The target was ferrous iron transport protein A from Thermoproteaceae.

Target sequence: MNQVEDVRVNELPSGSVARVSRLLIGRLRDLGIMEGSLIRVLFSTPNGPAIVETGDGRPIVLDSDAASNLLVTPLSIPQRHRYRHRYGSRQ

Starting binder sequence: QPFYFLYLTFIFRNPNGEERRIRLRVRAFPPDRSHGYPVDSAEDEDGNEIPWEELVRLLLEQRAQ

Co-folded model of the target and the binder:
């Protein structure tokens, strides 16, 4: 498969679904975030904190360190992030 | 296991430009090395508890950046 590379979870827009690839902060496993599991990004900021939803539906706030060190494989990204204004009247 | 609460204010703007505030009560487990904080509850600006389904909807409405 032409692979989507792993990304930091805080690089994904709200609404993205991803599979956990690597936990650099192992204590996240105690919160139900573990390799191979699915998460949904509820909110993210670039290089900053994020809020994710685990498979049991519980929201978890990840500070910037956790969100920058949680690597995931994106499975679904909302289409609205590919929309751009395509019209400008000046150069 | 012992824990303490942290309160985080999440501020977002709905499509009509009105600012909305949500206060999240999260759990922190000392010594905190997870940098992750499960959400225990959420309140709107009037102090009313926000059900999880509504919280998720509000967060998903936020456009990152």
């Amino acid at each position: 498969m032409n692979q989507v590379e792993d990304v930091r979870v805080n690089e994904l827009p709200s609404g993205s679904v991803a599979r956990v690839s690597r936990l650099l902060i192992g204590r996240l496993r105690d919160l139900g975030i573990m390799e191979g599991s699915l998460i949904r990004v509820l909110f993210s900021t670039p290089n900053g904190p994020a809020i994710v939803e685990t498979g049991d539906g519980r929201p978890i706030v990840l500070d910037s360190d956790a969100a920058s060190n949680l690597l995931v494989t994106p499975l679904s990204i909302p289409q609205r992030h590919r929309y751009r204004h395509r019209y400008g009247s000046r150069q | 296991q012992p824990f303490y609460f942290l309160y985080l204010t999440f501020i977002f703007r709905n499509p009509n430009g009105e600012e909305r505030r949500i206060r999240l009560r999260v759990r922190a487990f000392p010594p905190d090395r997870s940098h992750g904080y499960p959400v225990d509850s959420a309140e709107d600006e009037d102090g009313n508890e926000i059900p999880w389904e509504e919280l998720v909807r509000l967060l998903l409405e936020q456009r990152a950046q």

None of these binders was made or assayed, and all structures and effects on binding are computed predictions.

## Trial 1: Val39Ile

Val39Ile, in a binder loop, ranked about the same as the starting design, which remained the running best. Both residues lay against target Pro59 and shared a main-chain hydrogen bond with it. The extra carbon of isoleucine also reached target Val61, but brought no evident benefit.

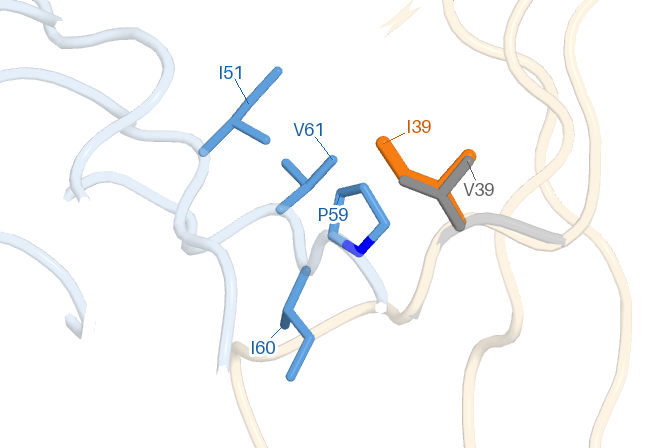
Val39Ile is shown with target Ile51, Pro59, Ile60 and Val61, with the old side chain gray, the new one orange and target residues blue. These views use one predicted model apiece and draw its polar contacts as dashes; the description keeps to bonds found in a majority of the models.

## Trial 2: Gln65Tyr

At the binder's C-terminus, Gln65Tyr left the ranking essentially unchanged and was not kept. Glutamine had only grazed target Pro46, and tyrosine found no lasting partner, so little was at stake in the exchange.

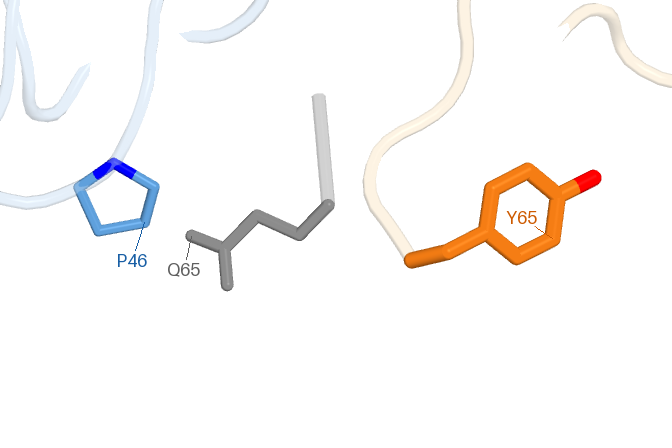
Gln65Tyr is shown with target Pro46.

## Trial 3: Leu24Ala + Ser34Asp

Leu24Ala + Ser34Asp ranked lower than the running best. In the binder loop, Ser34 had rested against target Arg27, and aspartate turned this into a salt bridge. On the second strand, alanine gave up the leucine's faint contacts with target Ile51 and Val61. Binder Phe29 and Trp52 gained contacts, while binder Phe10 parted from target Phe43. The salt bridge was not enough to carry the pair, although neither replacement could be blamed separately.

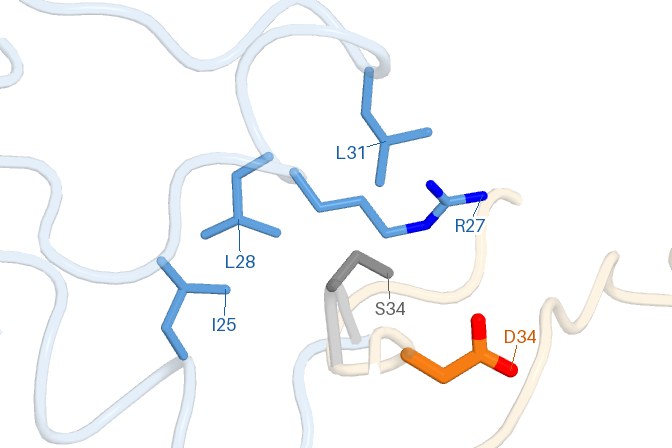
Ser34Asp is shown with target Ile25, Arg27, Leu28 and Leu31.

## Trial 4: Ala64Ser

Ala64Ser, in the binder's tail, was predicted to bind about as well as the running best and was set aside. Alanine had no stable contact, and serine merely brushed target Ser14 and Ser44, as might be expected at the edge of an interface.

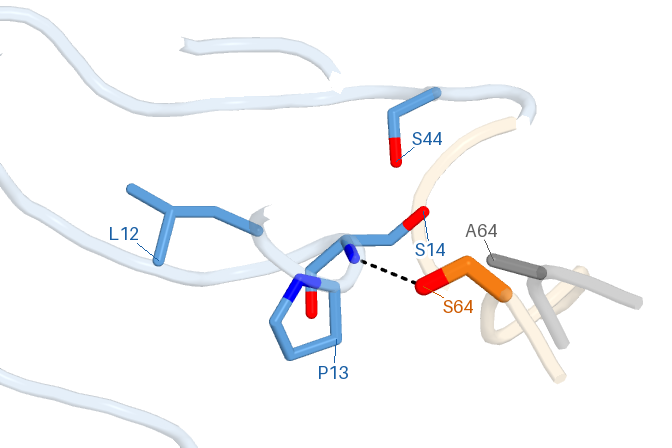
Ala64Ser is shown with target Leu12, Pro13, Ser14 and Ser44.

## Trial 5: Ser34Lys

With Ser34Lys, the binder was predicted to bind more weakly. The serine's contact with target Arg27 dwindled to a glancing one. A long, positive side chain is a poor neighbor for arginine, but charge may not have been the whole explanation, since the design carrying aspartate here had also ranked lower.

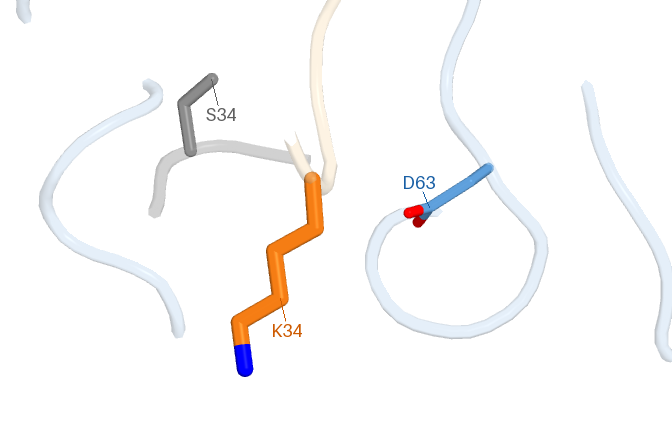
Ser34Lys is shown with target Asp63, with the old binder laid onto the new pose.

## Trial 6: Arg33Pro

Arg33Pro, in the same loop, ranked higher and became the running best. The arginine had only skimmed target Ile25, whereas the backbone of the new proline formed a hydrogen bond to target Arg27. So did the backbones of binder Phe29, Pro30 and Pro31, although binder Ser34 eased away from that residue and binder His35 lost target Ala66. Proline restricts backbone rotation and may have shaped the loop to present carbonyl oxygens to the target arginine. Removing a nearby positive charge may also have helped.

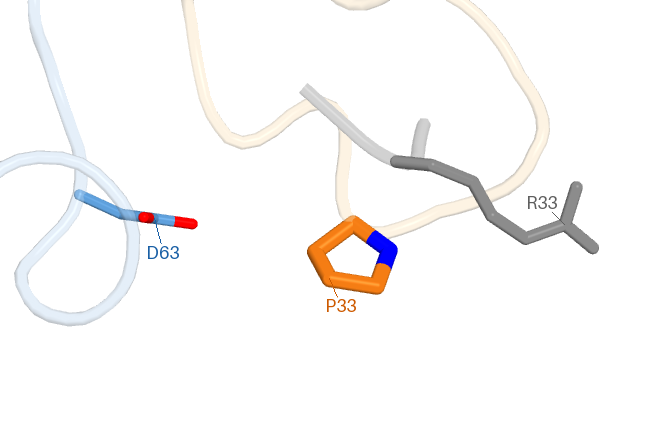
Arg33Pro is shown with target Asp63, with the old binder superposed on the new pose.

## Trial 7: Phe10Trp

Phe10Trp, on the binder's first strand, ranked level with the running best and was not adopted. Either ring sat against target Phe43 and Ile51, which suggested that phenylalanine already covered this hydrophobic patch adequately.

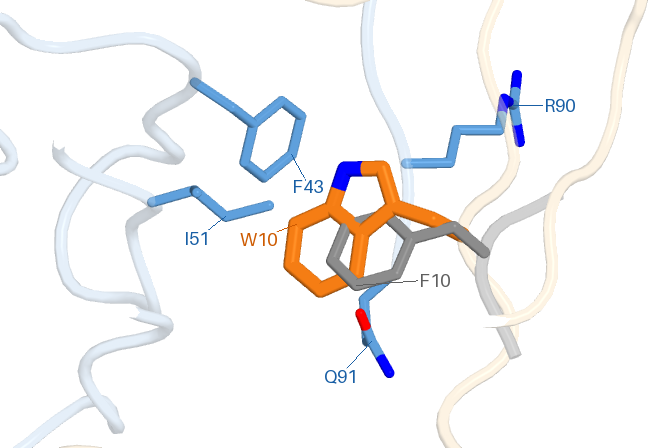
Phe10Trp is shown with target Phe43, Ile51, Arg90 and Gln91.

## Trial 8: Tyr37Ala

On the binder's third strand, Tyr37Ala ranked far worse. Alanine preserved the main-chain hydrogen bond with target Val61 but could not reproduce the ring's packing against that residue. Binder Phe29 and Pro30 also lost their hydrogen bonds to target Arg27, while binder Pro38 picked up target Arg58. Backbone pairing was apparently insufficient without a side chain to cover the valine and perhaps brace the preceding loop.

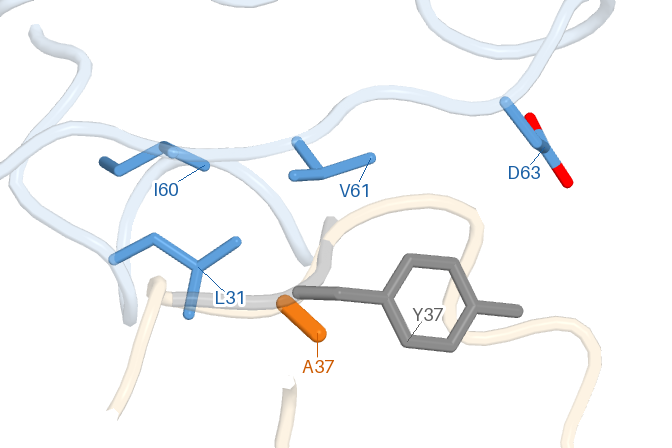
Tyr37Ala is shown with target Leu31, Ile60, Val61 and Asp63.

## Trial 9: Asp32Gly + Leu55Ala

Asp32Gly + Leu55Ala was predicted to bind more tightly, and both replacements joined Pro33 in the running best. In the loop, glycine lightly touched target Arg27, where aspartate had made no lasting contact. In the helix, alanine gave up a marginal contact with target Pro59.

The larger changes lay elsewhere: binder Phe10 reached target Val61, binder Trp52 met target Leu42, and binder Leu59 met target Phe43, though binder Pro30 lost its hydrogen bond to target Arg27. The smaller residues may have let their hydrophobic neighbors settle closer, but their separate contributions were unresolved.

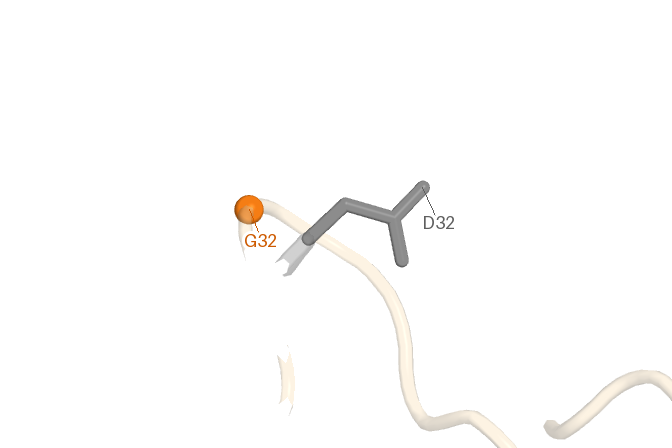
Asp32Gly is shown with no target residue near enough to be drawn.

## Trial 10: His35Gly + Arg63His

His35Gly + Arg63His ranked far lower than the running best. Binder His35 had nestled among target Ile25, Asp63 and Asp65, hydrogen bonding to Asp63, and glycine retained only the main-chain bond. In the tail, position 63 exchanged target Pro13 and Ser14 for Arg84. Binder Pro33 also lost its bond to target Arg27, and binder Tyr37 its packing. Removing a polar ring suited to this partly acidic surface was a plausible cause, though it was not tested alone.

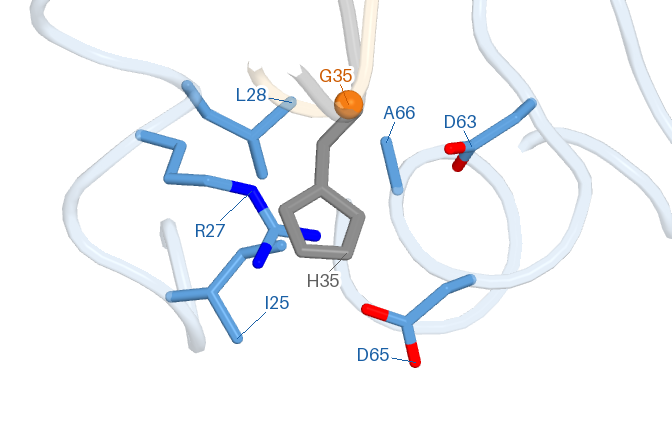
His35Gly is shown with target Ile25, Arg27, Leu28, Asp63, Asp65 and Ala66.

## Trial 11: Ser34Pro

Ser34Pro was predicted to bind worse. A slight contact with target Arg27 gave way to an equally slight one with target Asp63, and binder Tyr37 no longer leaned on that aspartate. Designs with aspartate, lysine and proline here had all fallen behind, so serine may have mattered more for the loop's shape than for its own contacts.

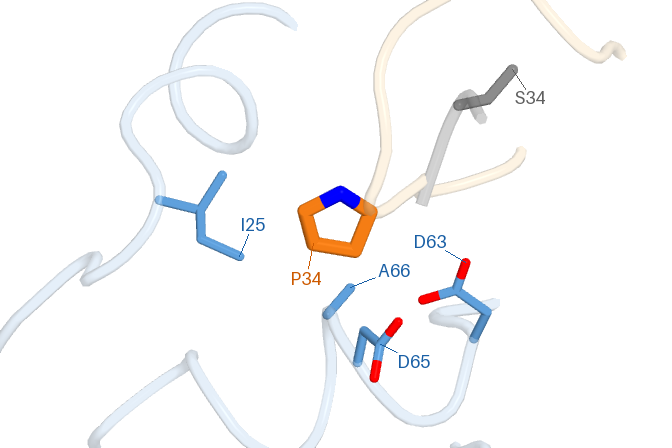
Ser34Pro is shown with target Ile25, Asp63, Asp65 and Ala66, with the old binder laid onto the new pose.

## Trial 12: Pro33Ser + Arg63Ala

The pair Pro33Ser + Arg63Ala ranked much worse. Serine kept the loop's backbone hydrogen bond to target Arg27, and alanine in the tail kept target Ser14 while losing Pro13. Binder Phe10 and Tyr37 both came away from target Val61, and the tyrosine also left target Asp63. A looser loop or a less secure tail could have disturbed this packing.

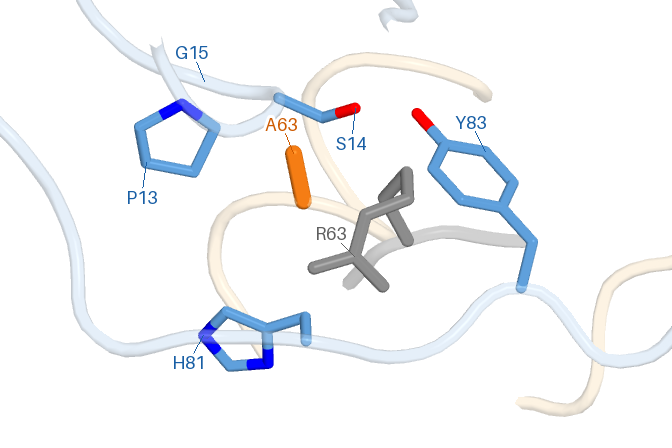
Arg63Ala is shown with target Pro13, Ser14, Gly15, His81 and Tyr83.

## Trial 13: Phe12Met + Leu60Ile

Phe12Met + Leu60Ile was predicted to bind far more weakly. On the first strand, methionine lost the ring's light contact with target Phe43. In the helix, isoleucine held target Leu42 but not Ser14. Binder Trp52 and Leu59 both lost target Leu42, and binder His35 lost target Asp65. Since both replacements preserved hydrophobicity, side-chain shape probably mattered at one or both sites.

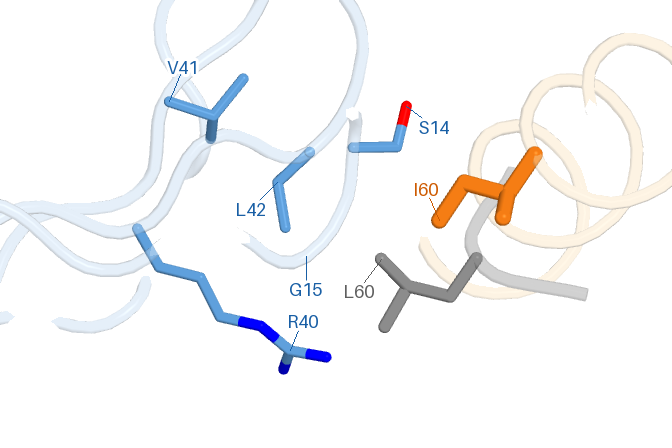
Leu60Ile is shown with target Ser14, Gly15, Arg40, Val41 and Leu42.

## Trial 14: Pro33Ile + Leu60Phe

Pro33Ile + Leu60Phe ranked far lower. Phenylalanine kept the leucine's contacts with target Ser14 and Leu42 and added Gly15 and Arg40. Isoleucine retained the backbone bond to target Arg27, while binder Tyr37 lost target Asp63. These contacts did not explain so large a drop. Both designs that gave up binder Pro33 fared badly, consistent with a role for its rigidity, but each carried a second replacement.

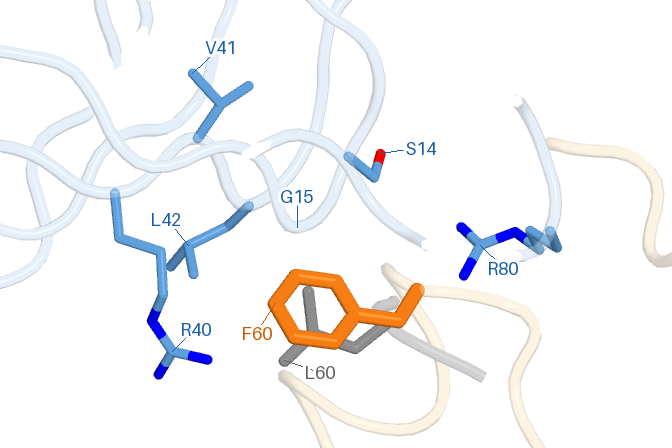
Leu60Phe is shown with target Ser14, Gly15, Arg40, Val41, Leu42 and Arg80.

## Trial 15: Pro38Ile

Pro38Ile, on the third strand, was predicted to bind much worse. Proline had fitted against target Leu31, whereas isoleucine met target Arg58 instead, and binder Tyr37 lost its contact with target Asp63. The compact proline ring probably both suited the nonpolar leucine and helped position the adjacent tyrosine.

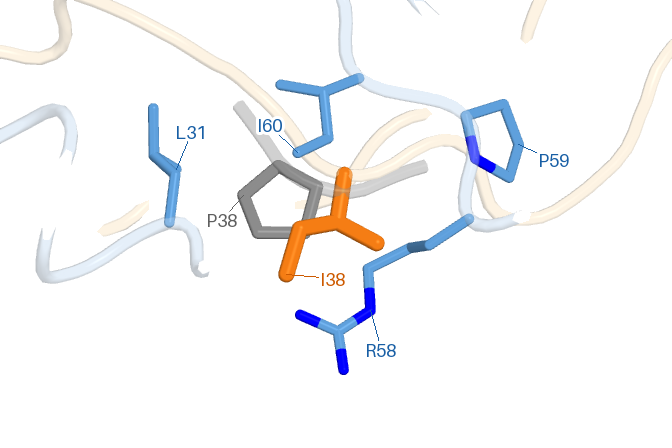
Pro38Ile is shown with target Leu31, Arg58, Pro59 and Ile60.

## Trial 16: Val56Arg

In the binder's helix, Val56Arg ranked better and was carried into the running best. Valine had contacted only target Leu42. Arginine maintained that contact and extended to target Glu53, forming a salt bridge. New hydrogen bonds also linked the backbone of binder Leu59 to target Ser14, and binder Gln62 to the backbone of target Leu42. An aliphatic stem with a charged tip suits a hydrophobic patch bordered by an acid, and this apparently outweighed the nearby positive charge of target Arg40.

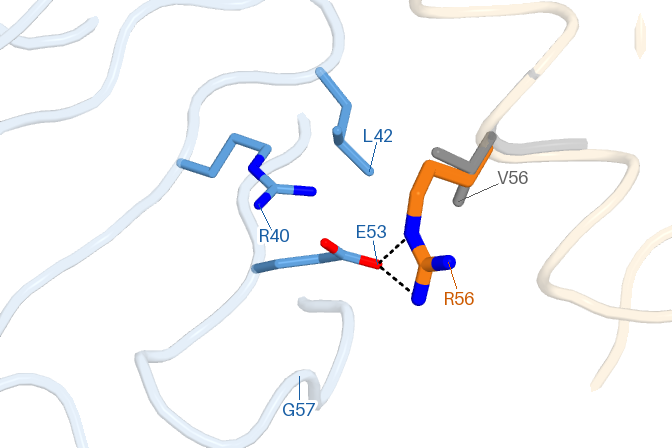
Val56Arg is shown with target Arg40, Leu42, Glu53 and Gly57.

## Trial 17: Phe10Gly

Phe10Gly ranked far lower than the running best. The ring had bridged target Phe43, Ile51 and Val61, and glycine held none of them. The binder shifted on the target, losing contacts that included the hydrogen bonds from its Trp52 to target Glu53 and from its Leu59 to target Ser14. Given that tryptophan had been tolerated, a large ring here seemed to anchor the pose, although glycine may also have destabilized the strand.

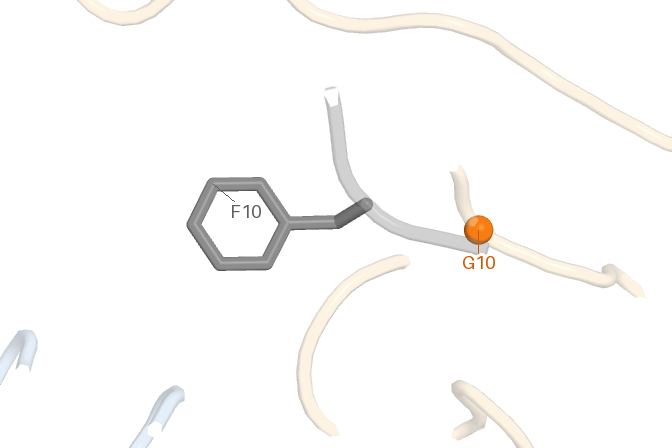
Phe10Gly is shown with the old binder laid onto the new pose and no target residue close enough to be drawn.

## The best design and what the target favored

The best design overall carried Asp32Gly + Arg33Pro + Leu55Ala + Val56Arg. It ranked far higher than the starting design, and its interface was predicted with confidence.

Final binder sequence: QPFYFLYLTFIFRNPNGEERRIRLRVRAFPPGPSHGYPVDSAEDEDGNEIPWEEARRLLLEQRAQ

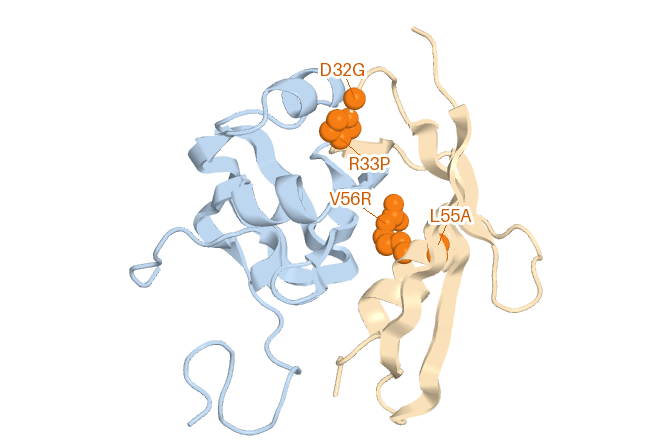
The final complex is shown with the target pale blue, the binder pale orange and the side chains that differ from the start as orange spheres.

The predictions favored a binder that paired its backbone with target Pro59, Val61 and Asp63, through binder Val39, Tyr37 and His35, and covered the neighboring surface with well-fitted side chains. On the binder, this meant aromatic rings at positions 10 and 37 over target Phe43, Ile51 and Val61, proline at 38 against target Leu31, and probably histidine at 35. Target Arg27 was best met by the backbone of a binder loop containing Pro33 and Ser34. Along the binder's helix, the preferred arrangement gathered Trp52, Leu59 and Leu60 around target Leu42, with arginine at 56 reaching target Glu53. Small residues at binder positions 32 and 55 were favored as a pair.

The predictions argued against stripping the rings from binder positions 10 and 37 or replacing binder Ser34 or Pro38. Paired replacements also suggested caution at binder Phe12, Pro33, His35, Leu60 and Arg63. Extra bulk at positions 10 and 39 and changes to the last two residues offered no predicted gain, and new contacts were no guarantee of a better rank when established packing was lost.